The target is a DUF3836 domain-containing protein from Bacteroidaceae.

Target sequence: MKATNLFKALAFSVLTLVSALNTEAKAQDNFITNDEVKNNLVVSRTIYKLDGNYLHNHIRYEFAYDEQNRLICKTANKWDGTSDKWEPYFQMTYRYEAGEIIMNYARWNESNHSYSKDMQQSVYALDEDNTPVVCQTVDKTVSMAEHK

Starting nanobody, the first parent sequence: QVQLQESGGGLVQPGGSLRLSCAASGLISSIATMGWFRQAPGKEREFVAMINWKIGSTDYADSVKGRFTISRDNGKNTVYLQMDSLKPEDTAVYYCAALRNPLGAAFDPFEYSSWGQGTQVTVSS

Predicted starting complex, target first:
Amino acid sequence: MKATNLFKALAFSVLTLVSALNTEAKAQDNFITNDEVKNNLVVSRTIYKLDGNYLHNHIRYEFAYDEQNRLICKTANKWDGTSDKWEPYFQMTYRYEAGEIIMNYARWNESNHSYSKDMQQSVYALDEDNTPVVCQTVDKTVSMAEHK
Amino acid sequence: QVQLQESGGGLVQPGGSLRLSCAASGLISSIATMGWFRQAPGKEREFVAMINWKIGSTDYADSVKGRFTISRDNGKNTVYLQMDSLKPEDTAVYYCAALRNPLGAAFDPFEYSSWGQGTQVTVSS
Repeated sequence: MKATNLFKALAFSVLTLVSALNTEAKAQDNFITNDEVKNNLVVSRTIYKLDGNYLHNHIRYEFAYDEQNRLICKTANKWDGTSDKWEPYFQMTYRYEAGEIIMNYARWNESNHSYSKDMQQSVYALDEDNTPVVCQTVDKTVSMAEHK
Repeated sequence: QVQLQESGGGLVQPGGSLRLSCAASGLISSIATMGWFRQAPGKEREFVAMINWKIGSTDYADSVKGRFTISRDNGKNTVYLQMDSLKPEDTAVYYCAALRNPLGAAFDPFEYSSWGQGTQVTVSS
């Protein structure tokens, strides 16, 4: 991928979010971020690896939201430069229950072609301002037998 | 903004130990998680360890479990990485990082908004 057209899109995004995004991009010097936004929500985020004057695909996130615009799913795909394809990487899901947010993390399992078995669950309590605070992380290899 | 400064890197023999420090300053109240990452030449930056800022829960990459310990100083804005039983494959630049989104994946370097400049750890074979 030639960087010229992508730089035009990134330059537009950078001009609108200059100081905060530039500082964060400098912390990981060889990467450029591009967001796709719909209805004021980021629905896709693509990370490019900068190699000289060229950008290479690296990681792409896709975000899903519920009717209250709360994040319910983050799917990560990683670019495989050998096959020139996006390959599944990991998935996070979020459930919102009274006073809690339950987050599940799963890596893609190539042998099963599914997001399974490497799951980790985190339960976030909400404070008085409905701000999530991490309470507990549970190894799902034990707790998965308890969920019907 | 949160500013991060690592220290404690150096040259060590296989089987040796080092303790890295990460001092945080600035908008400390915005930190949800502190993480350690490492990057060897020609490789991608990879997750090493994390600590939840408020609760103190921790997690580790499989490659370092049982050898590395992340901790936080009570009353100070400093996070440590104790590295024991070091191996040549632990040779890398080590970075501390701050994650502001409590729903962010702590193992994913692209979730982190603030990074230190890094400290070199070399384990000579």

Residues are numbered sequentially along each chain, and both the structures and the binding outcomes described here are computed rather than measured, so any of them could be wrong.

The first mutant carries two mutations in CDR3, A105I and F110W. In the parent sequence, A105 rests against the target's M92, while F110 fills a pocket formed by the target's Q28, F31, I47, H58, I59 and Y61. With both mutations in place, the target is predicted to be engaged worse than by the parent sequence, which therefore stays as it is. I105 keeps M92 and adds the target's Y105, but W110 loses H58 and I59. One plausible reason is that the bulkier tryptophan fits this pocket less well than phenylalanine, though the pair doesn't show which mutation does the harm.

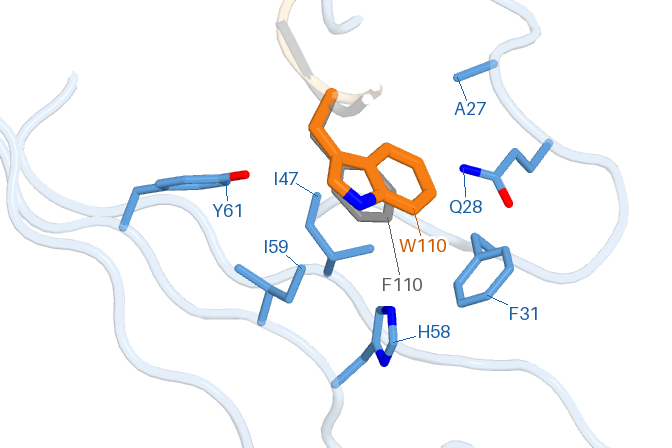
F110W, with the old side chain in gray, the new one in orange and target residues including F31, I47, H58, I59 and Y61 in blue. The close-ups each come from a single predicted structure, whose polar contacts are dashed; the text goes by what most predictions agree on, which may be fewer bonds.

The next mutant combines I55F in CDR2 with E111Q in CDR3. I55 lies against the target's V133 and V134, and E111 forms a salt bridge with the target's K74. In terms of binding the target, the two mutations presumably make the binder inferior to the parent sequence, and neither is kept. F55 holds on to both valines and reaches C135 as well. Q111 has only glancing contact with L21, E24 and K74. The whole pose shifts, D108 loses its own salt bridge with K74, and F110 loses Y61. Glutamine has no charge with which to pair with a lysine, which may be part of the problem, but the contribution of I55F can't be separated out.

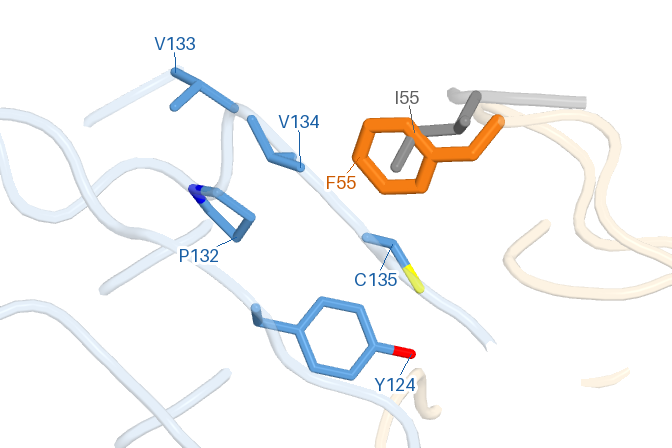
I55F, shown with the target's Y124, P132, V133, V134 and C135.

Now F107W and P109Q, both in CDR3. F107 stacks against two aromatic residues of the target, F90 and Y105, while P109 just grazes Q28. If these two mutations were made, binding to the target would probably be untouched, so the parent sequence carries on unchanged. W107 keeps F90 and Y105 and also reaches K148, and Q109 brushes F31. The pose moves a little, and E44 in the framework loses its salt bridge with the target's K78. Tryptophan is also a large aromatic, which may be why it can stand in for phenylalanine here.

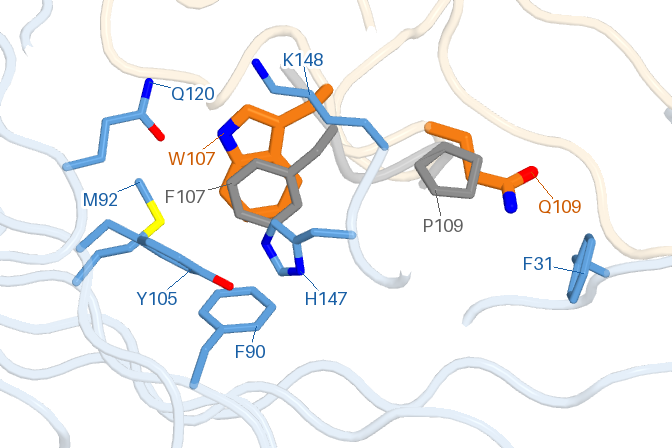
F107W and P109Q, shown with target residues including F31, F90, Y105 and K148.

The following mutant pairs L103I with P109E. L103 makes a backbone hydrogen bond to the target's Y94 and packs its side chain on I101, Y124 and P132; P109 is still at the edge, near Q28. With L103I and P109E in place, the target is predicted to be engaged better than by the parent sequence, and this mutant becomes the new parent. I103 keeps all three side-chain contacts and adds packing on Y94, although the backbone hydrogen bond no longer appears. E109 has no lasting contact with the target. Elsewhere, I55 loses V133 and F110 loses Q28. The contacts alone don't clearly explain the gain, nor do they say how to divide it between the two mutations.

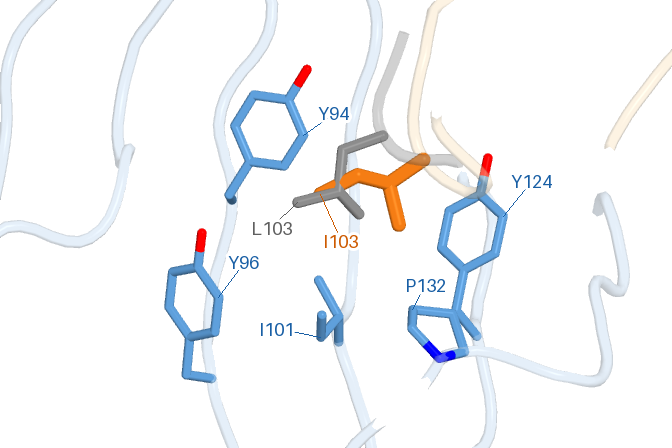
L103I, shown with the target's Y94, Y96, I101, Y124 and P132.

Right beside I103 sits G104, which has no side chain and only skims the target's Y124. The mutation here is G104K. In terms of binding the target, it presumably makes the binder inferior to the parent sequence, and glycine stays. The new lysine ends up near the target's R45, and two positive charges close together repel, which is a likely reason for the loss. I103 also gives up its packing on Y94, and F110 its contact with Y61.

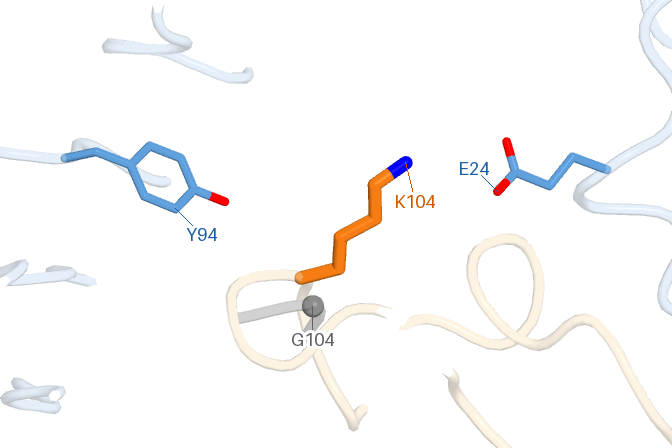
G104K, shown with the target's E24 and Y94.

S57, in CDR2, has no steady contact with the target. The mutation S57T adds a single methyl group. If it were made, binding of this binder to the target would probably be untouched, and the parent sequence keeps its serine. The threonine side chain does form a hydrogen bond to the backbone of the target's V134. Why this brings no predicted benefit isn't clear from the contacts; a new bond on the list need not mean tighter binding.

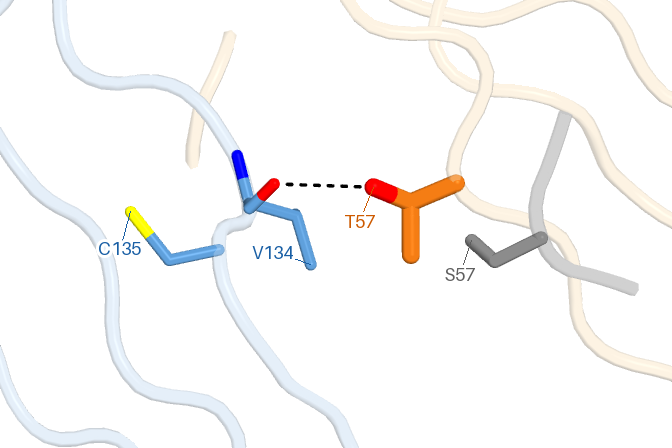
S57T, shown with the target's V134 and C135.

Also in CDR2, N52 makes no steady contact with the target. The mutation N52Y puts a large aromatic side chain there. With N52Y in place, the target is predicted to be engaged better than by the parent sequence, and the tyrosine is carried forward. Y52 packs on the target's V134, and as the pose adjusts, K54 forms a salt bridge with D127. The likely reason is size: tyrosine can cover surface that asparagine leaves untouched.

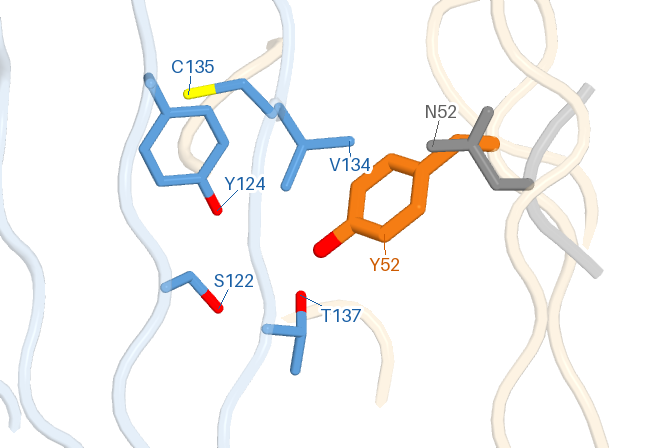
N52Y, shown with the target's S122, Y124, V134, C135 and T137.

Another double mutant brings together G104Q and E111Q. G104 still only skims Y124, and E111 still holds its salt bridge with K74. In terms of binding the target, the pair presumably makes the binder inferior to the parent sequence, and both mutations are dropped. Q104 makes a hydrogen bond to K74, while Q111 is left with slight contact to Y61 and K74. In the shifted pose, Y52 finds S122 and T137, and the backbone of P102 bonds to Y124, but K54 loses D127 and F110 loses Y61. Swapping charged pairs for neutral contacts may explain the result, though the two mutations can't be told apart.

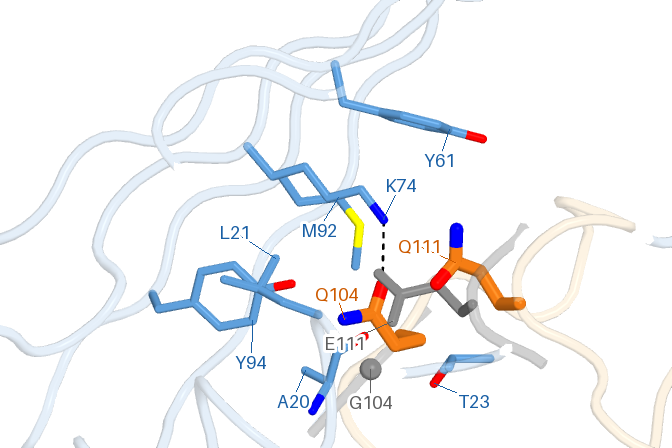
G104Q and E111Q, shown with target residues including L21, Y61, K74 and Y94.

D108, in CDR3, does two jobs: it forms a salt bridge with the target's K74, and it both hydrogen-bonds to and packs on Y61. The mutation is D108S. If it were made, binding of this binder to the target would probably be badly compromised, so the aspartate stays. S108 merely brushes F90. The pose shifts, and F110 loses F31 and I47, even as F107 picks up Q120. Serine is small and uncharged, so it can't replace the salt bridge to K74, and that is the simplest explanation.

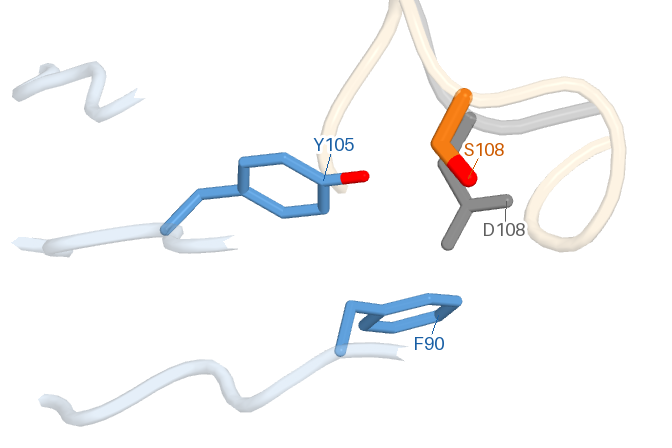
D108S, with the old binder laid onto the new pose, shown with the target's F90 and Y105.

The next mutant joins R100V to F110V. R100 has no steady contact with the target, whereas F110 packs on F31, I47, H58, I59 and Y61. With both mutations in place, the target is predicted to be engaged far worse than by the parent sequence, which is left alone. V100 still touches nothing steadily, and V110 keeps only F31 and I47. The pose moves, giving Y52 contacts with S122 and T137 and K54 a contact with V133, but costing K54 its salt bridge with D127. Valine is probably too small to fill the pocket that phenylalanine occupies, although R100V can't be ruled out as a contributor.

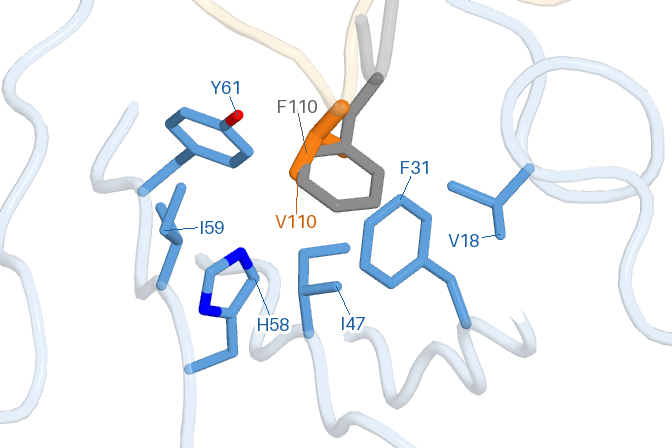
F110V, shown with target residues including F31, I47, H58, I59 and Y61.

Back in CDR2, I55 now packs on V134 alone. The mutation I55S replaces a greasy side chain with a small polar one. In terms of binding the target, it presumably makes the binder superior to the parent sequence, and S55 is kept. The serine still touches V134, while its neighbours gain: Y52 now hydrogen-bonds to and packs on the target's Y124, and K54 adds packing on V133 to its salt bridge. Perhaps the smaller side chain gives these neighbours room to settle.

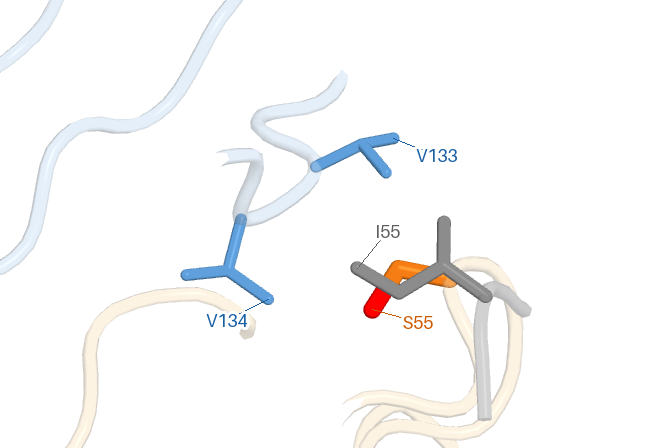
I55S, shown with the target's V133 and V134.

F110 comes up once more, this time as F110Y, which adds only a hydroxyl group to the ring sitting among F31, I47, H58, I59 and Y61. If it were made, binding of this binder to the target would probably be badly compromised, and phenylalanine remains. Y110 gains a hydrogen bond to H58 and keeps most of its packing, but loses F31. Further along CDR3, I103 loses I101 and F107 loses F90. A likely reason is that a polar hydroxyl is costly in a mostly greasy pocket, and one hydrogen bond doesn't repay it.

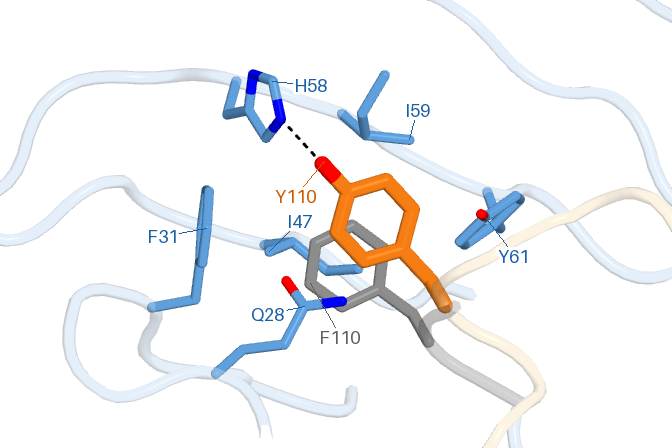
F110Y, shown with the target's Q28, F31, I47, H58, I59 and Y61.

The mutation I103L restores the original leucine while leaving E109 in place. In the parent sequence, I103 makes a backbone hydrogen bond to Y94 and packs on Y94, I101, Y124 and P132. With I103L in place, the target is predicted to be engaged worse than by the parent sequence, so isoleucine stays. L103 keeps the backbone bond but loses the packing on Y94, and Y52 no longer packs on Y124. S55 gains a hydrogen bond to the backbone of V134. The two side chains are equally greasy, so the difference probably lies in their shape.

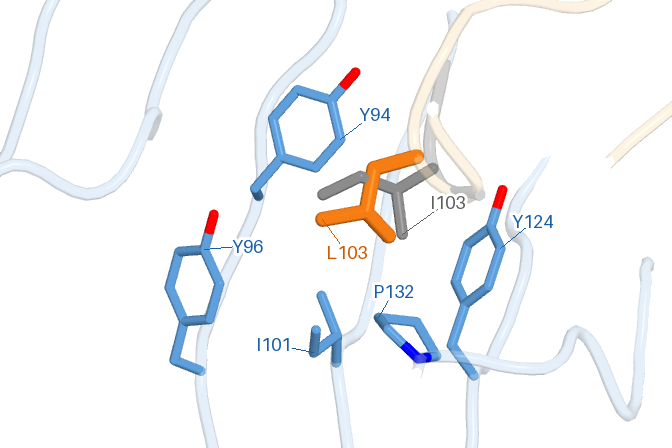
I103L, shown with the target's Y94, Y96, I101, Y124 and P132.

D59, at the end of CDR2, hydrogen-bonds to the target's Q120. The mutation is D59T. In terms of binding the target, it presumably makes the binder inferior to the parent sequence, and the aspartate is retained. T59 only grazes Q120 and T137, while F107 gains M92. Threonine lacks aspartate's carboxylate, and losing the hydrogen bond to Q120 is the likely cost.

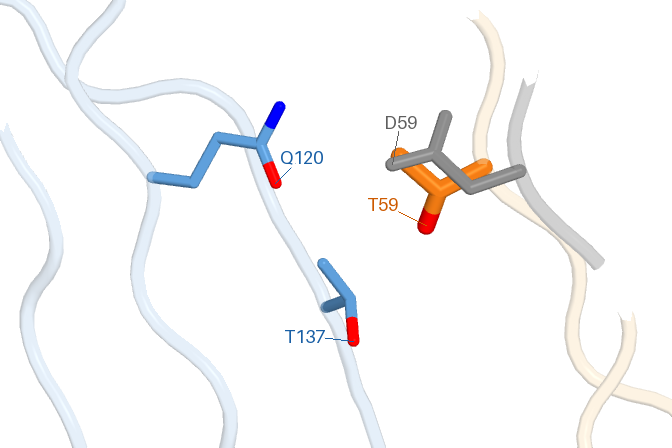
D59T, shown with the target's Q120 and T137.

K54 pairs with the target's D127 and packs on V133. The mutation K54Y trades that charge for an aromatic ring. If it were made, binding of this binder to the target would probably be badly compromised, and the lysine stays. Y54 has just a light contact with C135. The pose shifts, Y52 loses Y124, and D59 loses its bond to Q120, while D108 gains packing on F90. Tyrosine can't form a salt bridge with D127, which is probably where the trouble starts.

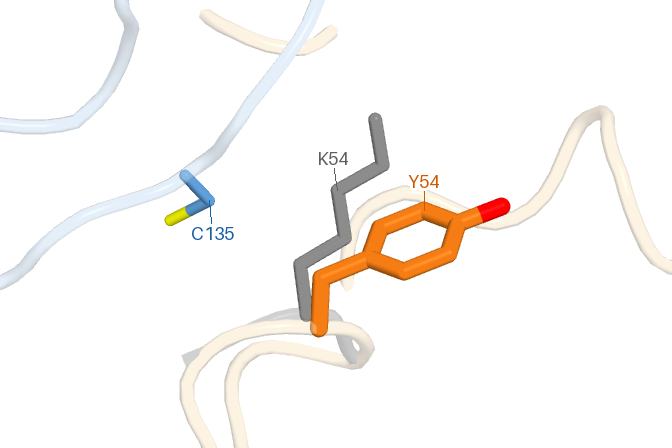
K54Y, with the old binder laid onto the new pose, shown with the target's C135.

The best design overall is thus the parent sequence as it now stands, with N52Y, I55S, L103I and P109E. It is predicted to bind far better than the starting nanobody.

Final sequence: QVQLQESGGGLVQPGGSLRLSCAASGLISSIATMGWFRQAPGKEREFVAMIYWKSGSTDYADSVKGRFTISRDNGKNTVYLQMDSLKPEDTAVYYCAALRNPIGAAFDEFEYSSWGQGTQVTVSS

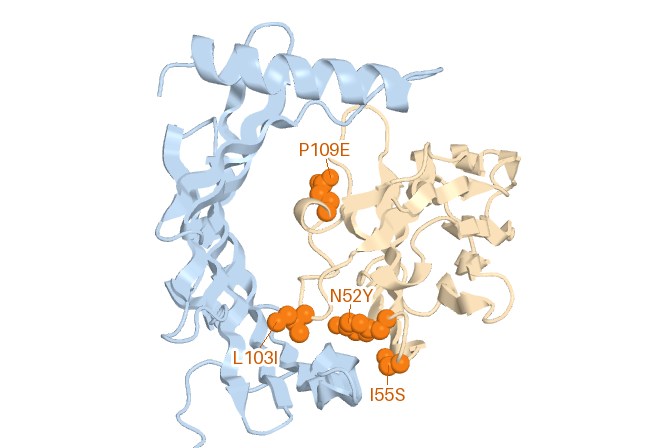
The whole final complex, with the target in pale blue, the binder in pale orange and the side chains that differ from the start as orange spheres.

What this target seems to want is a greasy anchor framed by charges. The predictions favor phenylalanine at position 110: tyrosine alone is much worse, and tryptophan and valine each appear in losing pairs. At 103 they favor isoleucine over leucine, and at 107 a large aromatic. Around that core, acids suit the target's K74, with D108 clearly important and E111 probably so, since glutamine there appears only in losing pairs. D59 should stay to meet Q120, and K54 to meet D127. In CDR2, a tyrosine at 52 beside a small serine at 55 looks best. Position 104 is best left as glycine, particularly avoiding a positive charge near the target's R45. Position 109 has no steady contact, so the value of its glutamate remains open. Above all, the predictions warn against giving up a charged partner for a neutral side chain, even one that makes new contacts of its own.